How can one binder satisfy a surface where greasy side chains, which favor burial, lie among carboxylates, which are costly to remove from water? That is the problem posed by this site of helices and loops on a MOSC domain-containing protein from Clostridia.

Target sequence, possibly one domain of the protein: MSREKSSRVSALYILAGKGKPGRKTKAVEVVEGKGIPGDAHFEDARAPVSIAAADIEDWMAGQDTQGLCFERFKANLWIRIPQEELKRVGKGTQLTCGEAVLEITNGKGRCFPECARVKQGLPCLLREACWYAVCVSGGIIREGDLVEIRQKNNE

Starting binder, a nanobody: QVQLQESGGGLVQAGESLRLSCAASGGTDSLKDMGWFRQAPGKEREFVASIILIFGYTYAMDFVKGRFTISRDNSKNTLYLQMNSLKPEDTAVYYCAAKDDFRDETRPEYMKYWGQGTQVTVSS

A model of the two together, with the target as the first chain:
Amino acid sequence: MSREKSSRVSALYILAGKGKPGRKTKAVEVVEGKGIPGDAHFEDARAPVSIAAADIEDWMAGQDTQGLCFERFKANLWIRIPQEELKRVGKGTQLTCGEAVLEITNGKGRCFPECARVKQGLPCLLREACWYAVCVSGGIIREGDLVEIRQKNNE
Amino acid sequence: QVQLQESGGGLVQAGESLRLSCAASGGTDSLKDMGWFRQAPGKEREFVASIILIFGYTYAMDFVKGRFTISRDNSKNTLYLQMNSLKPEDTAVYYCAAKDDFRDETRPEYMKYWGQGTQVTVSS
């Protein structure tokens, strides 16, 4: 028997555009049918919010072979997710983050042949724990907020 | 203290299969990675496959791709290596290894815990 560990928002960023540093914040508003005000993808109805499992940052830092995307990898919402819950996150999963409800749509990114990890046949976990999401119900998300994970098949 | 114990090695003919097991005990909740390495006579210990535990992600070296599958039974705290279509060049001592950090999973020098090894011998 073990206590179920909760998922929590570990960091929040507003990403104003390509080549610009992200702005770390303590809270963001997410607008239903849109994204985060001030973010470059605010009006992007298809991929308005980007999400990453926070442990992927620690994993990247430990690798001897750096991937092409490691230094420039960015996401709006970083979530610390216990191991057993991370496997449950995929397309269609809904995340209640503070006051907002987000729905996972797609995984992030493509690997390029010039990447050192691709050349060496090494896997890259950025594709496994990073996603895009749409805002189903708007509201405020704050650093430290509980994240509830709901799959379509679990009533 | 984490302890790892392998089993399932033996002598088989080329083309046959073996399943290796690694029972983990002790403070296993801290582990970030578990995997398999092997060492043939006169060679250095080499990475075979691993699971990054928090992500459930597995990866294996190209020389075993499609033939070996790594898996884990969390309820029994046991790591498995299913080895299919075995070849004489797979002959080696196979080691279970684990660590409690995210340093590169393919480097034996980063592993904190090791099993004693189990011999796999594949005859032609």
């Amino acid at each position: 028997m073990s206590r179920e560990k909760s998922s929590r928002v570990s960091a929040l960023y507003i990403l104003a555009g390509k080549g610009k540093p992200g702005r770390k914040t303590k809270a963001v508003e997410v607008v239903e049918g849109k994204g985060i005000p001030g973010d470059a993808h605010f009006e992007d109805a298809r991929a308005p919010v980007s999400i990453a499992a926070a442990d992927i940052e620690d994993w990247m830092a430990g690798q001897d072979t750096q991937g092409l995307c490691f230094e420039r990898f960015k996401a709006n919402l970083w979530i610390r997710i216990p191991q057993e819950e991370l496997k449950r996150v995929g397309k269609g999963t809904q995340l209640t983050c503070g006051e907002a409800v987000l729905e996972i749509t797609n995984g992030k990114g493509r690997c390029f042949p010039e990447c050192a990890r691709v050349k060496q046949g090494l896997p890259c976990l950025l594709r496994e724990a990073c996603w895009y999401a749409v805002c189903v119900s708007g509201g405020i998300i704050r650093e430290g907020d509980l994240v509830e994970i709901r799959q379509k098949n679990n009533e | 203290q984490v302890q790892l114990q392998e089993s399932g090695g033996g002598l088989v003919q080329a083309g046959e299969s073996l399943r290796l097991s690694c029972a983990a005990s002790g403070g296993t909740d801290s582990l970030k990675d578990m995997g398999w390495f092997r060492q043939a006579p006169g060679k250095e210990r080499e990475f075979v496959a691993s699971i990054i535990l928090i992500f459930g992600y597995t990866y294996a070296m190209d020389f075993v791709k499609g033939r070996f599958t790594i898996s884990r039974d969390n309820s029994k705290n046991t790591l498995y290596l299913q080895m299919n279509s075995l070849k004489p060049e797979d002959t080696a001592v196979y080691y279970c290894a684990a660590k409690d950090d995210f340093r590169d999973e393919t480097r034996p020098e980063y592993m904190k815990y090791w099993g004693q090894g189990t011999q796999v011998t594949v005859s032609s």

Every structure and outcome here comes from computation, and none has been checked by experiment. Numbering runs sequentially along each chain and follows no antibody scheme. Each candidate makes substitutions in the current lead, initially the starting nanobody, and target residues are always identified as such.

## Candidate 1

What follows from changing phenylalanine 55 to tyrosine and tyrosine 59 to tryptophan in CDR2?

Prediction: The predicted effect is negative. In the current lead, Phe55 nestles among target Asp55, Ile56, Leu86, Leu125 and Ala129, while Tyr59 rests on target Pro123. A hydroxyl may suit that largely nonpolar pocket poorly, but the variant cannot be placed reliably.

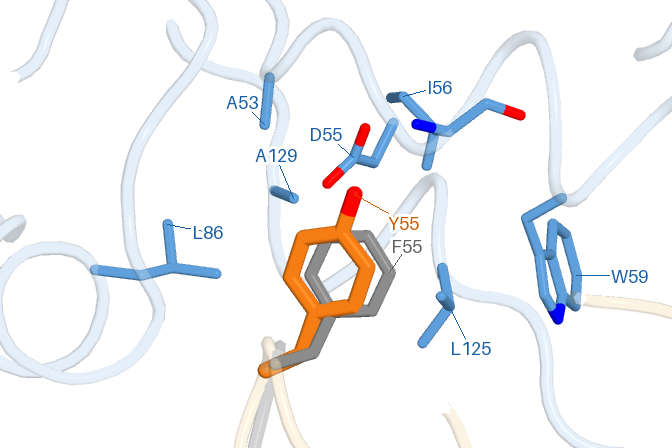
Phenylalanine 55 (gray) to tyrosine (orange), with target residues including Ile56, Leu86 and Leu125 (blue). Here and below, any dashes link polar atoms that lie close in one sampled model; the description keeps to bonds found in a majority of the models.

## Candidate 2

How does CDR3 respond to arginine 107 to histidine with tyrosine 110 to phenylalanine?

Prediction: Predicted binding is greatly reduced. Target Asp64 originally receives a salt bridge from Arg107 and a hydrogen bond from Tyr110. No dependable pose emerges, but mostly uncharged histidine and hydroxyl-free phenylalanine probably serve that carboxylate badly.

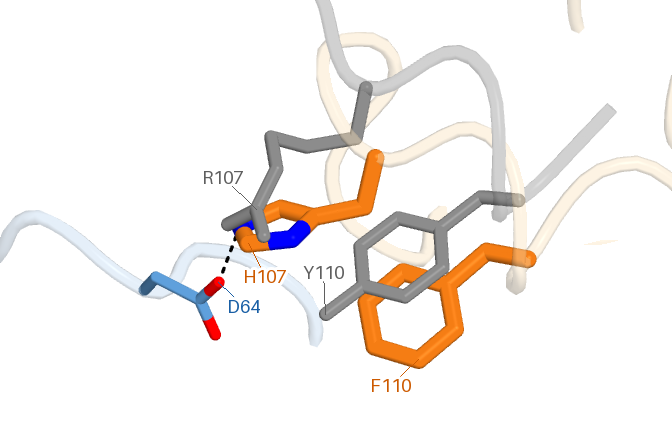
Arginine 107 to histidine and tyrosine 110 to phenylalanine, beside target Asp64.

## Candidate 3

What about tyrosine 57 to histidine with arginine 107 to methionine?

Prediction: The pair is predicted to destabilize the complex severely. Tyr57 lies against target Pro123, Leu125 and Glu128. Histidine offers less surface and methionine cannot form a salt bridge, though their placement is uncertain.

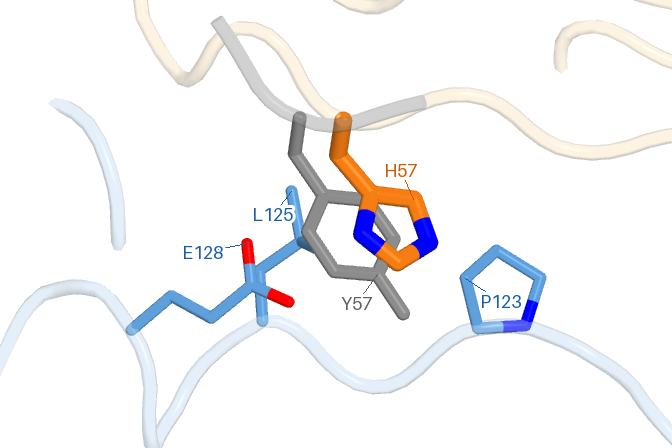
Tyrosine 57 to histidine, near target Pro123, Leu125 and Glu128.

## Candidate 4

What comes of phenylalanine 55 to alanine, arginine 103 to isoleucine and arginine 107 to glycine?

Prediction: This is expected to be a far weaker binder. Arg103 only grazes target Gly62 and Gln63, so losing the ring at 55 and the charge at 107 seems likelier to matter. There is no trustworthy pose to confirm this.

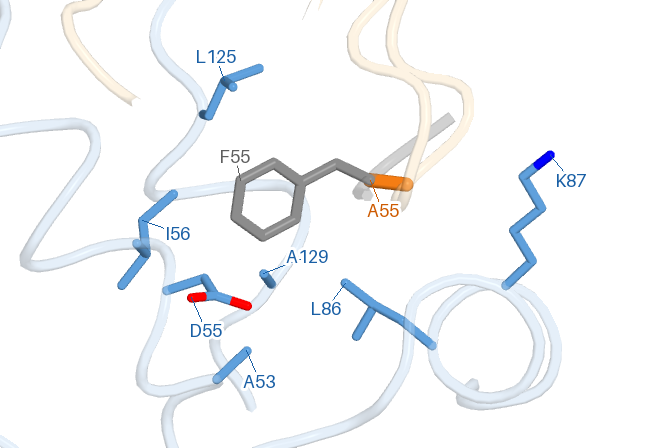
Phenylalanine 55 to alanine, overlaid on the earlier pose among target Ile56, Leu86 and Leu125.

## Candidate 5

How do threonine 58 to alanine and tyrosine 59 to phenylalanine fare?

Prediction: Predicted binding is improved, and both enter the current lead. Position 58 has no steady partner before or after, and either ring at 59 meets target Pro123. Binder Asp104 gains a hydrogen bond to the backbone of target Asp64, but the local contacts leave the improvement unexplained.

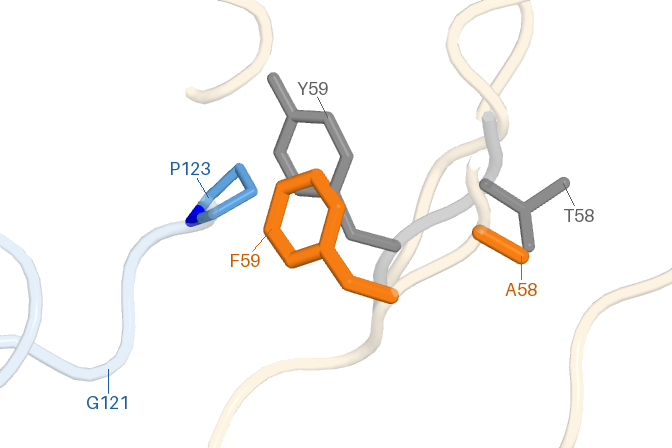
Tyrosine 59 to phenylalanine and threonine 58 to alanine, with target Gly121 and Pro123.

## Candidate 6

What does phenylalanine 55 to glutamine do alone?

Prediction: It is predicted to be deleterious. Gln55 keeps none of the ring's contacts and the binder shifts, with Glu105 gaining a hydrogen bond to target Gln63. The nonpolar ring apparently anchors CDR2.

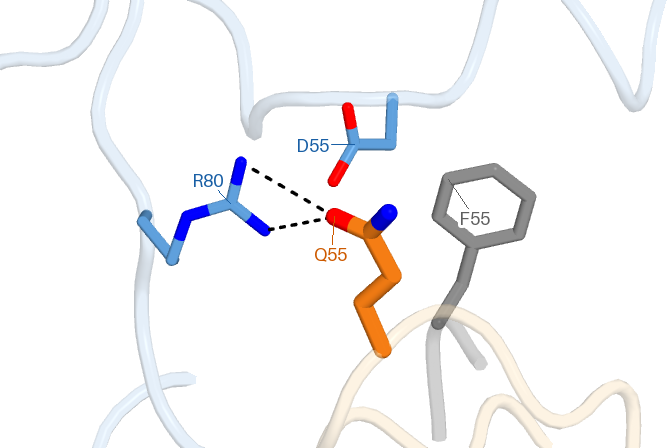
Phenylalanine 55 to glutamine, with the old binder overlaid on the new pose near target Asp55 and Arg80.

## Candidate 7

What results from leucine 53 to methionine plus arginine 107 to aspartate?

Prediction: The predicted effect is strongly negative. Leu53 lies at the edge of the interface by target Gln83, whereas Arg107 pairs with target Asp64. Repulsion between the aspartates is plausible, although the new geometry is unresolved.

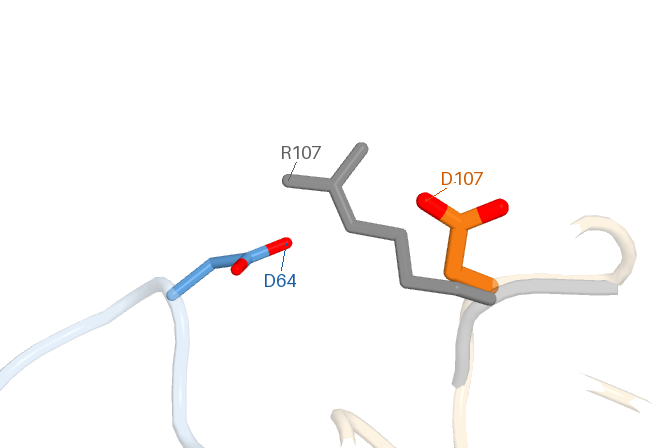
Arginine 107 to aspartate, beside target Asp64.

## Candidate 8

What is the effect of aspartate 104 to glutamate?

Prediction: It is predicted to stabilize the complex and is carried forward. Glu104 preserves the backbone contacts with target Gly62 and Asp64, adding hydrogen bonding to target Thr65 and a salt bridge to target Arg117. The extra methylene seems to bring these partners within reach, despite the like charge of target Asp64 nearby.

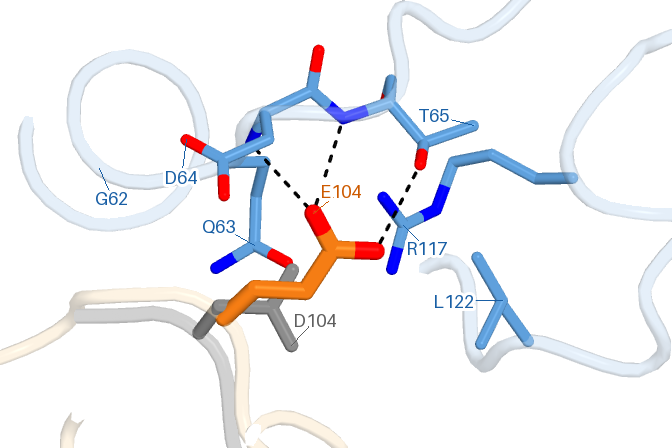
Aspartate 104 to glutamate, with target Asp64, Thr65 and Arg117.

## Candidate 9

How do leucine 53 to isoleucine, tyrosine 57 to phenylalanine and arginine 107 to lysine combine?

Prediction: Predicted binding is essentially unchanged, so the current lead stays. Ile53 retains a backbone hydrogen bond to target Gln83, Phe57 covers the same patch, and Lys107 still pairs with target Asp64. Preserving each residue's chemistry appears sufficient.

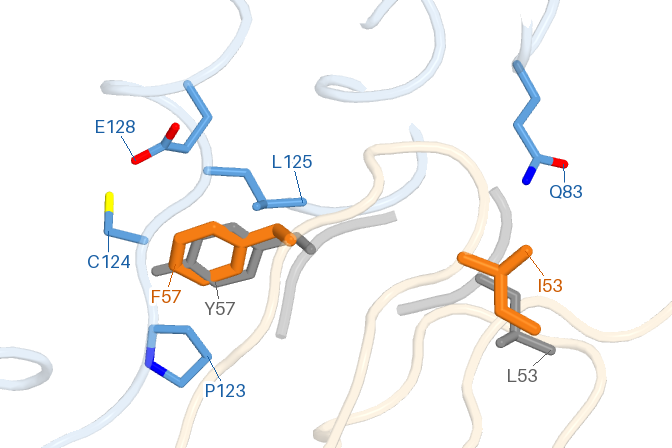
Tyrosine 57 to phenylalanine and leucine 53 to isoleucine, with target Gln83, Pro123 and Leu125.

## Candidate 10

What about phenylalanine 102 to leucine, glutamate 104 to asparagine and glutamate 105 to valine?

Prediction: A weaker binder is expected. Leu102 maintains contact with target Asp58, Trp59 and Gln63, but Asn104 loses its predecessor's salt bridge and hydrogen bonds, and Val105 gives up a hydrogen bond to target Trp59. Position 104 is the likeliest cause, though it is not isolated.

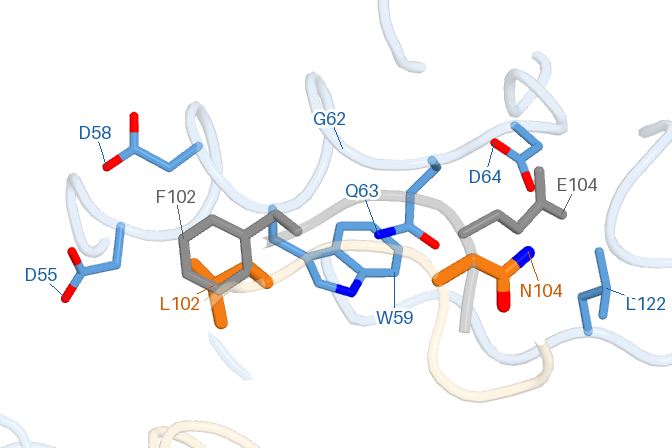
Glutamate 104 to asparagine and phenylalanine 102 to leucine, near target Trp59, Gln63 and Asp64.

## Candidate 11

What if tyrosine 57 to phenylalanine accompanies tyrosine 110 to leucine?

Prediction: Predicted binding is reduced. Phe57 keeps its contacts, as in candidate 9, while Leu110 merely brushes target Asp64. This suggests that the lost hydrogen bond and packing at 110 matter.

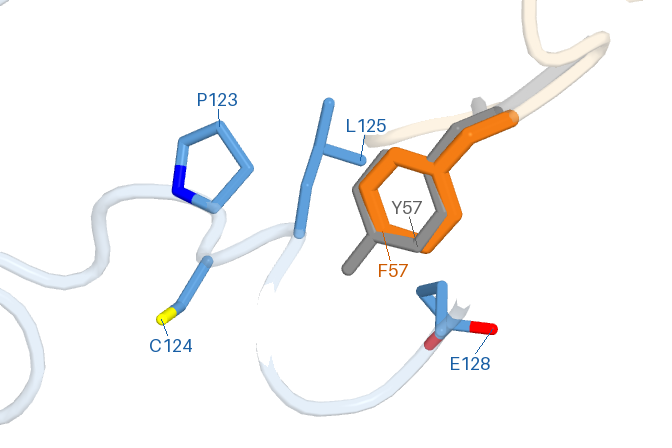
Tyrosine 57 to phenylalanine, against target Pro123, Leu125 and Glu128.

## Candidate 12

How does glutamate 105 to histidine fare?

Prediction: It is predicted to be neutral and is not kept. His105 trades the hydrogen bond to target Trp59 for packing against target Pro123. Elsewhere, binder Asp29 gains a salt bridge to target Arg3 and Glu104 loses its backbone bond to target Gly62, so gains and losses may cancel.

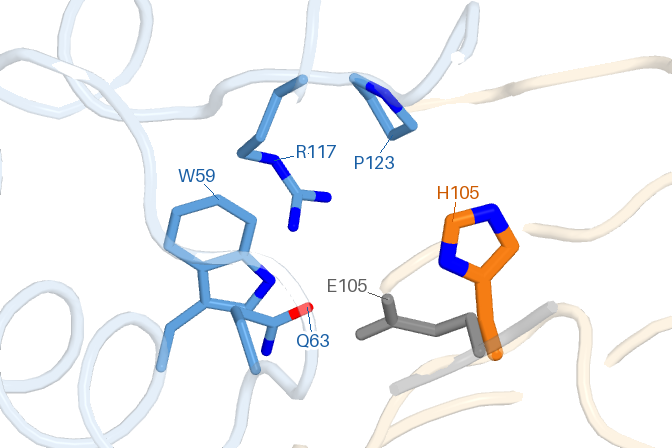
Glutamate 105 to histidine, with target Trp59 and Pro123.

## Candidate 13

What does tyrosine 110 to lysine do?

Prediction: The substitution is predicted to destabilize the complex. A salt bridge to target Asp64 replaces tyrosine's hydrogen bond and packing, and Glu104 loses a hydrogen bond to target Thr65. Complementary charge apparently cannot replace the phenol here.

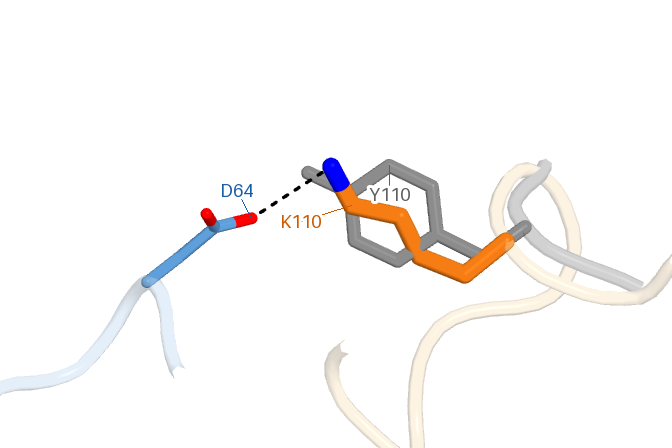
Tyrosine 110 to lysine, beside target Asp64.

## Candidate 14

What follows from isoleucine 52 to phenylalanine?

Prediction: The predicted effect is neutral, and Ile52 stays. The ring adds target Pro123 to existing contacts with target Trp59 and Leu125. However, Tyr57 loses that proline, and hydrogen bonds to target Gln83 and Thr65 lapse, perhaps offsetting the gain.

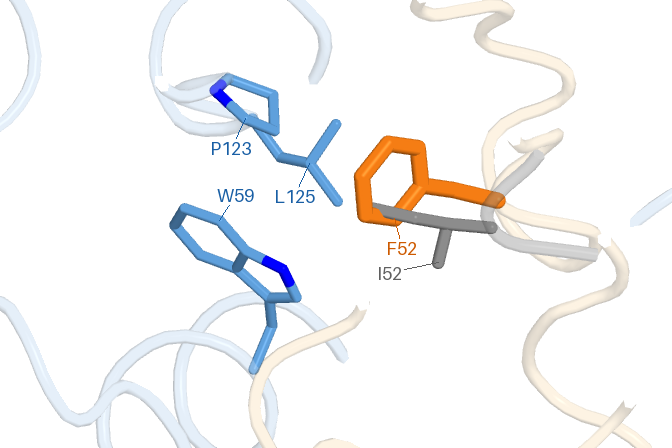
Isoleucine 52 to phenylalanine, among target Trp59, Pro123 and Leu125.

## Candidate 15

How about isoleucine 52 to leucine with phenylalanine 55 to tyrosine?

Prediction: Together they are predicted to be deleterious. Leu52 keeps target Leu125 but loses target Trp59, as does Glu105. Tyr55 exchanges target Asp55 and Ile56 for target Ala53 and Ala129. As in candidate 1, the hydroxyl may fit poorly, but a second substitution clouds the comparison.

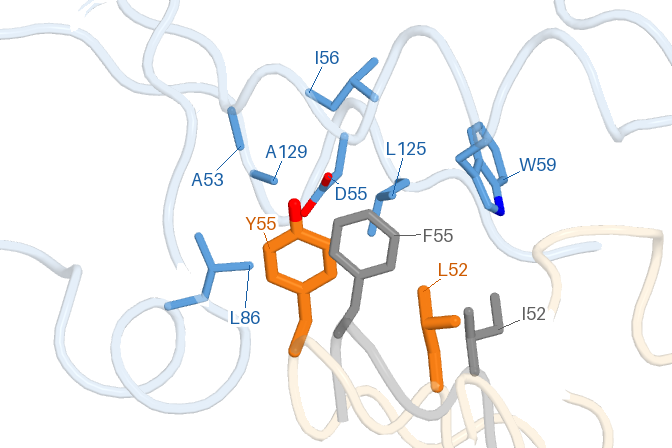
Phenylalanine 55 to tyrosine and isoleucine 52 to leucine, with target Trp59, Leu86 and Leu125.

## Candidate 16

What comes of leucine 53 to isoleucine, isoleucine 54 to valine and glycine 56 to asparagine?

Prediction: This is expected to be a stronger binder and becomes the current lead. The contacts do not reveal why: the backbone at 53 still bonds to target Gln83, position 54 still meets target Asp55, and position 56 still only skims that glutamine.

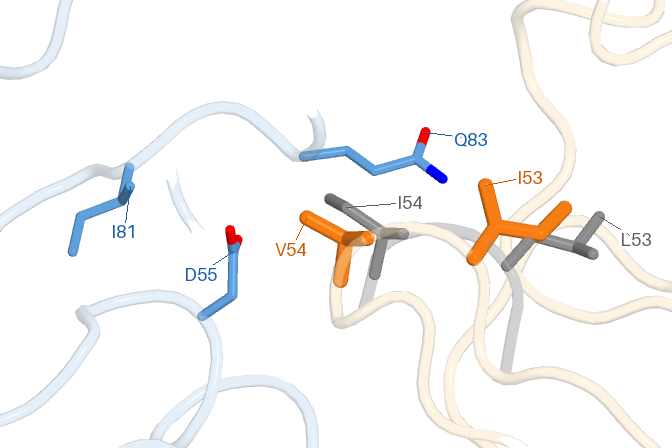
Isoleucine 54 to valine and leucine 53 to isoleucine, near target Asp55, Ile81 and Gln83.

## Candidate 17

What results from lysine 99 to methionine with glutamate 105 to isoleucine?

Prediction: The predicted effect is positive, and both are kept. Neither residue at 99 steadily touches the target. Ile105 forgoes the hydrogen bond to target Trp59 and settles against target Pro123, while Glu104 loses a hydrogen bond to target Thr65. Nonpolar packing may help, but histidine reaches the same proline without benefit, and Met99 could contribute indirectly.

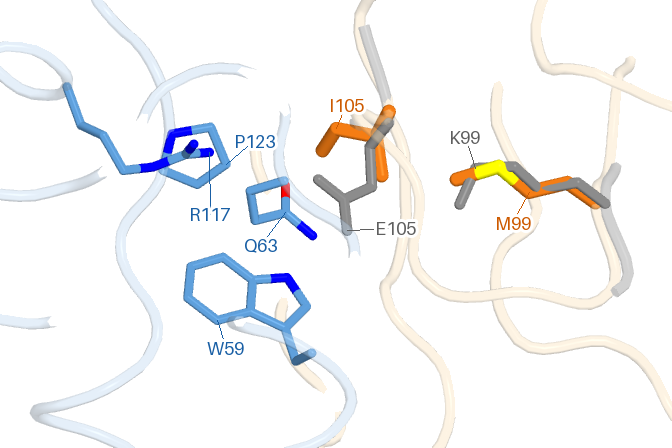
Glutamate 105 to isoleucine and lysine 99 to methionine, with target Trp59 and Pro123.

## Candidate 18

What is the effect of tyrosine 57 to arginine?

Prediction: Predicted binding is reduced. Arg57 forms a salt bridge with target Glu128 but loses contact with target Pro123. Ring packing on the proline seems worth more than the added ion pair.

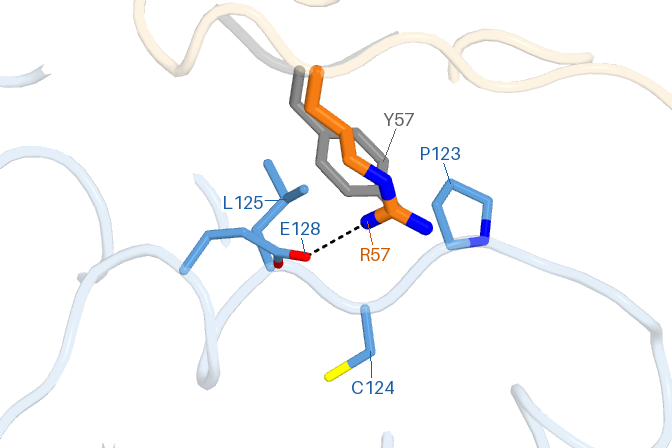
Tyrosine 57 to arginine, near target Pro123, Leu125 and Glu128.

## What the target wants

Candidate 17 is the best design overall, with predicted binding greatly improved over the start. It carries Ile53, Val54, Asn56, Ala58, Phe59, Met99, Glu104 and Ile105.

Final sequence: QVQLQESGGGLVQAGESLRLSCAASGGTDSLKDMGWFRQAPGKEREFVASIIIVFNYAFAMDFVKGRFTISRDNSKNTLYLQMNSLKPEDTAVYYCAAMDDFREITRPEYMKYWGQGTQVTVSS

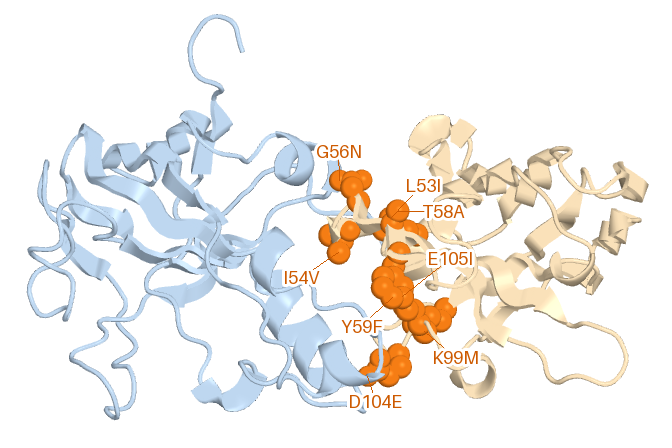
The final complex, with the target pale blue, the binder pale orange and substituted side chains as orange spheres.

In CDR2, the predictions favor phenylalanine at 55, in the pocket lined by target Ile56, Leu86 and Leu125. They also favor tyrosine or phenylalanine at 57 and phenylalanine at 59 (introduced alongside Ala58), both against target Pro123. In CDR3, they favor a positive charge at 107 and tyrosine at 110 around target Asp64, with glutamate at 104 reaching target Arg117. Phe102 and Ile105 supply nonpolar contacts with target Trp59 and Pro123, respectively.

The predictions disfavor designs with a small or polar residue at 55, a neutral or acidic one at 107, or a shorter side chain at 104. They also argue against trading the rings at 57 or 110 for salt bridges, even with a target carboxylate close by.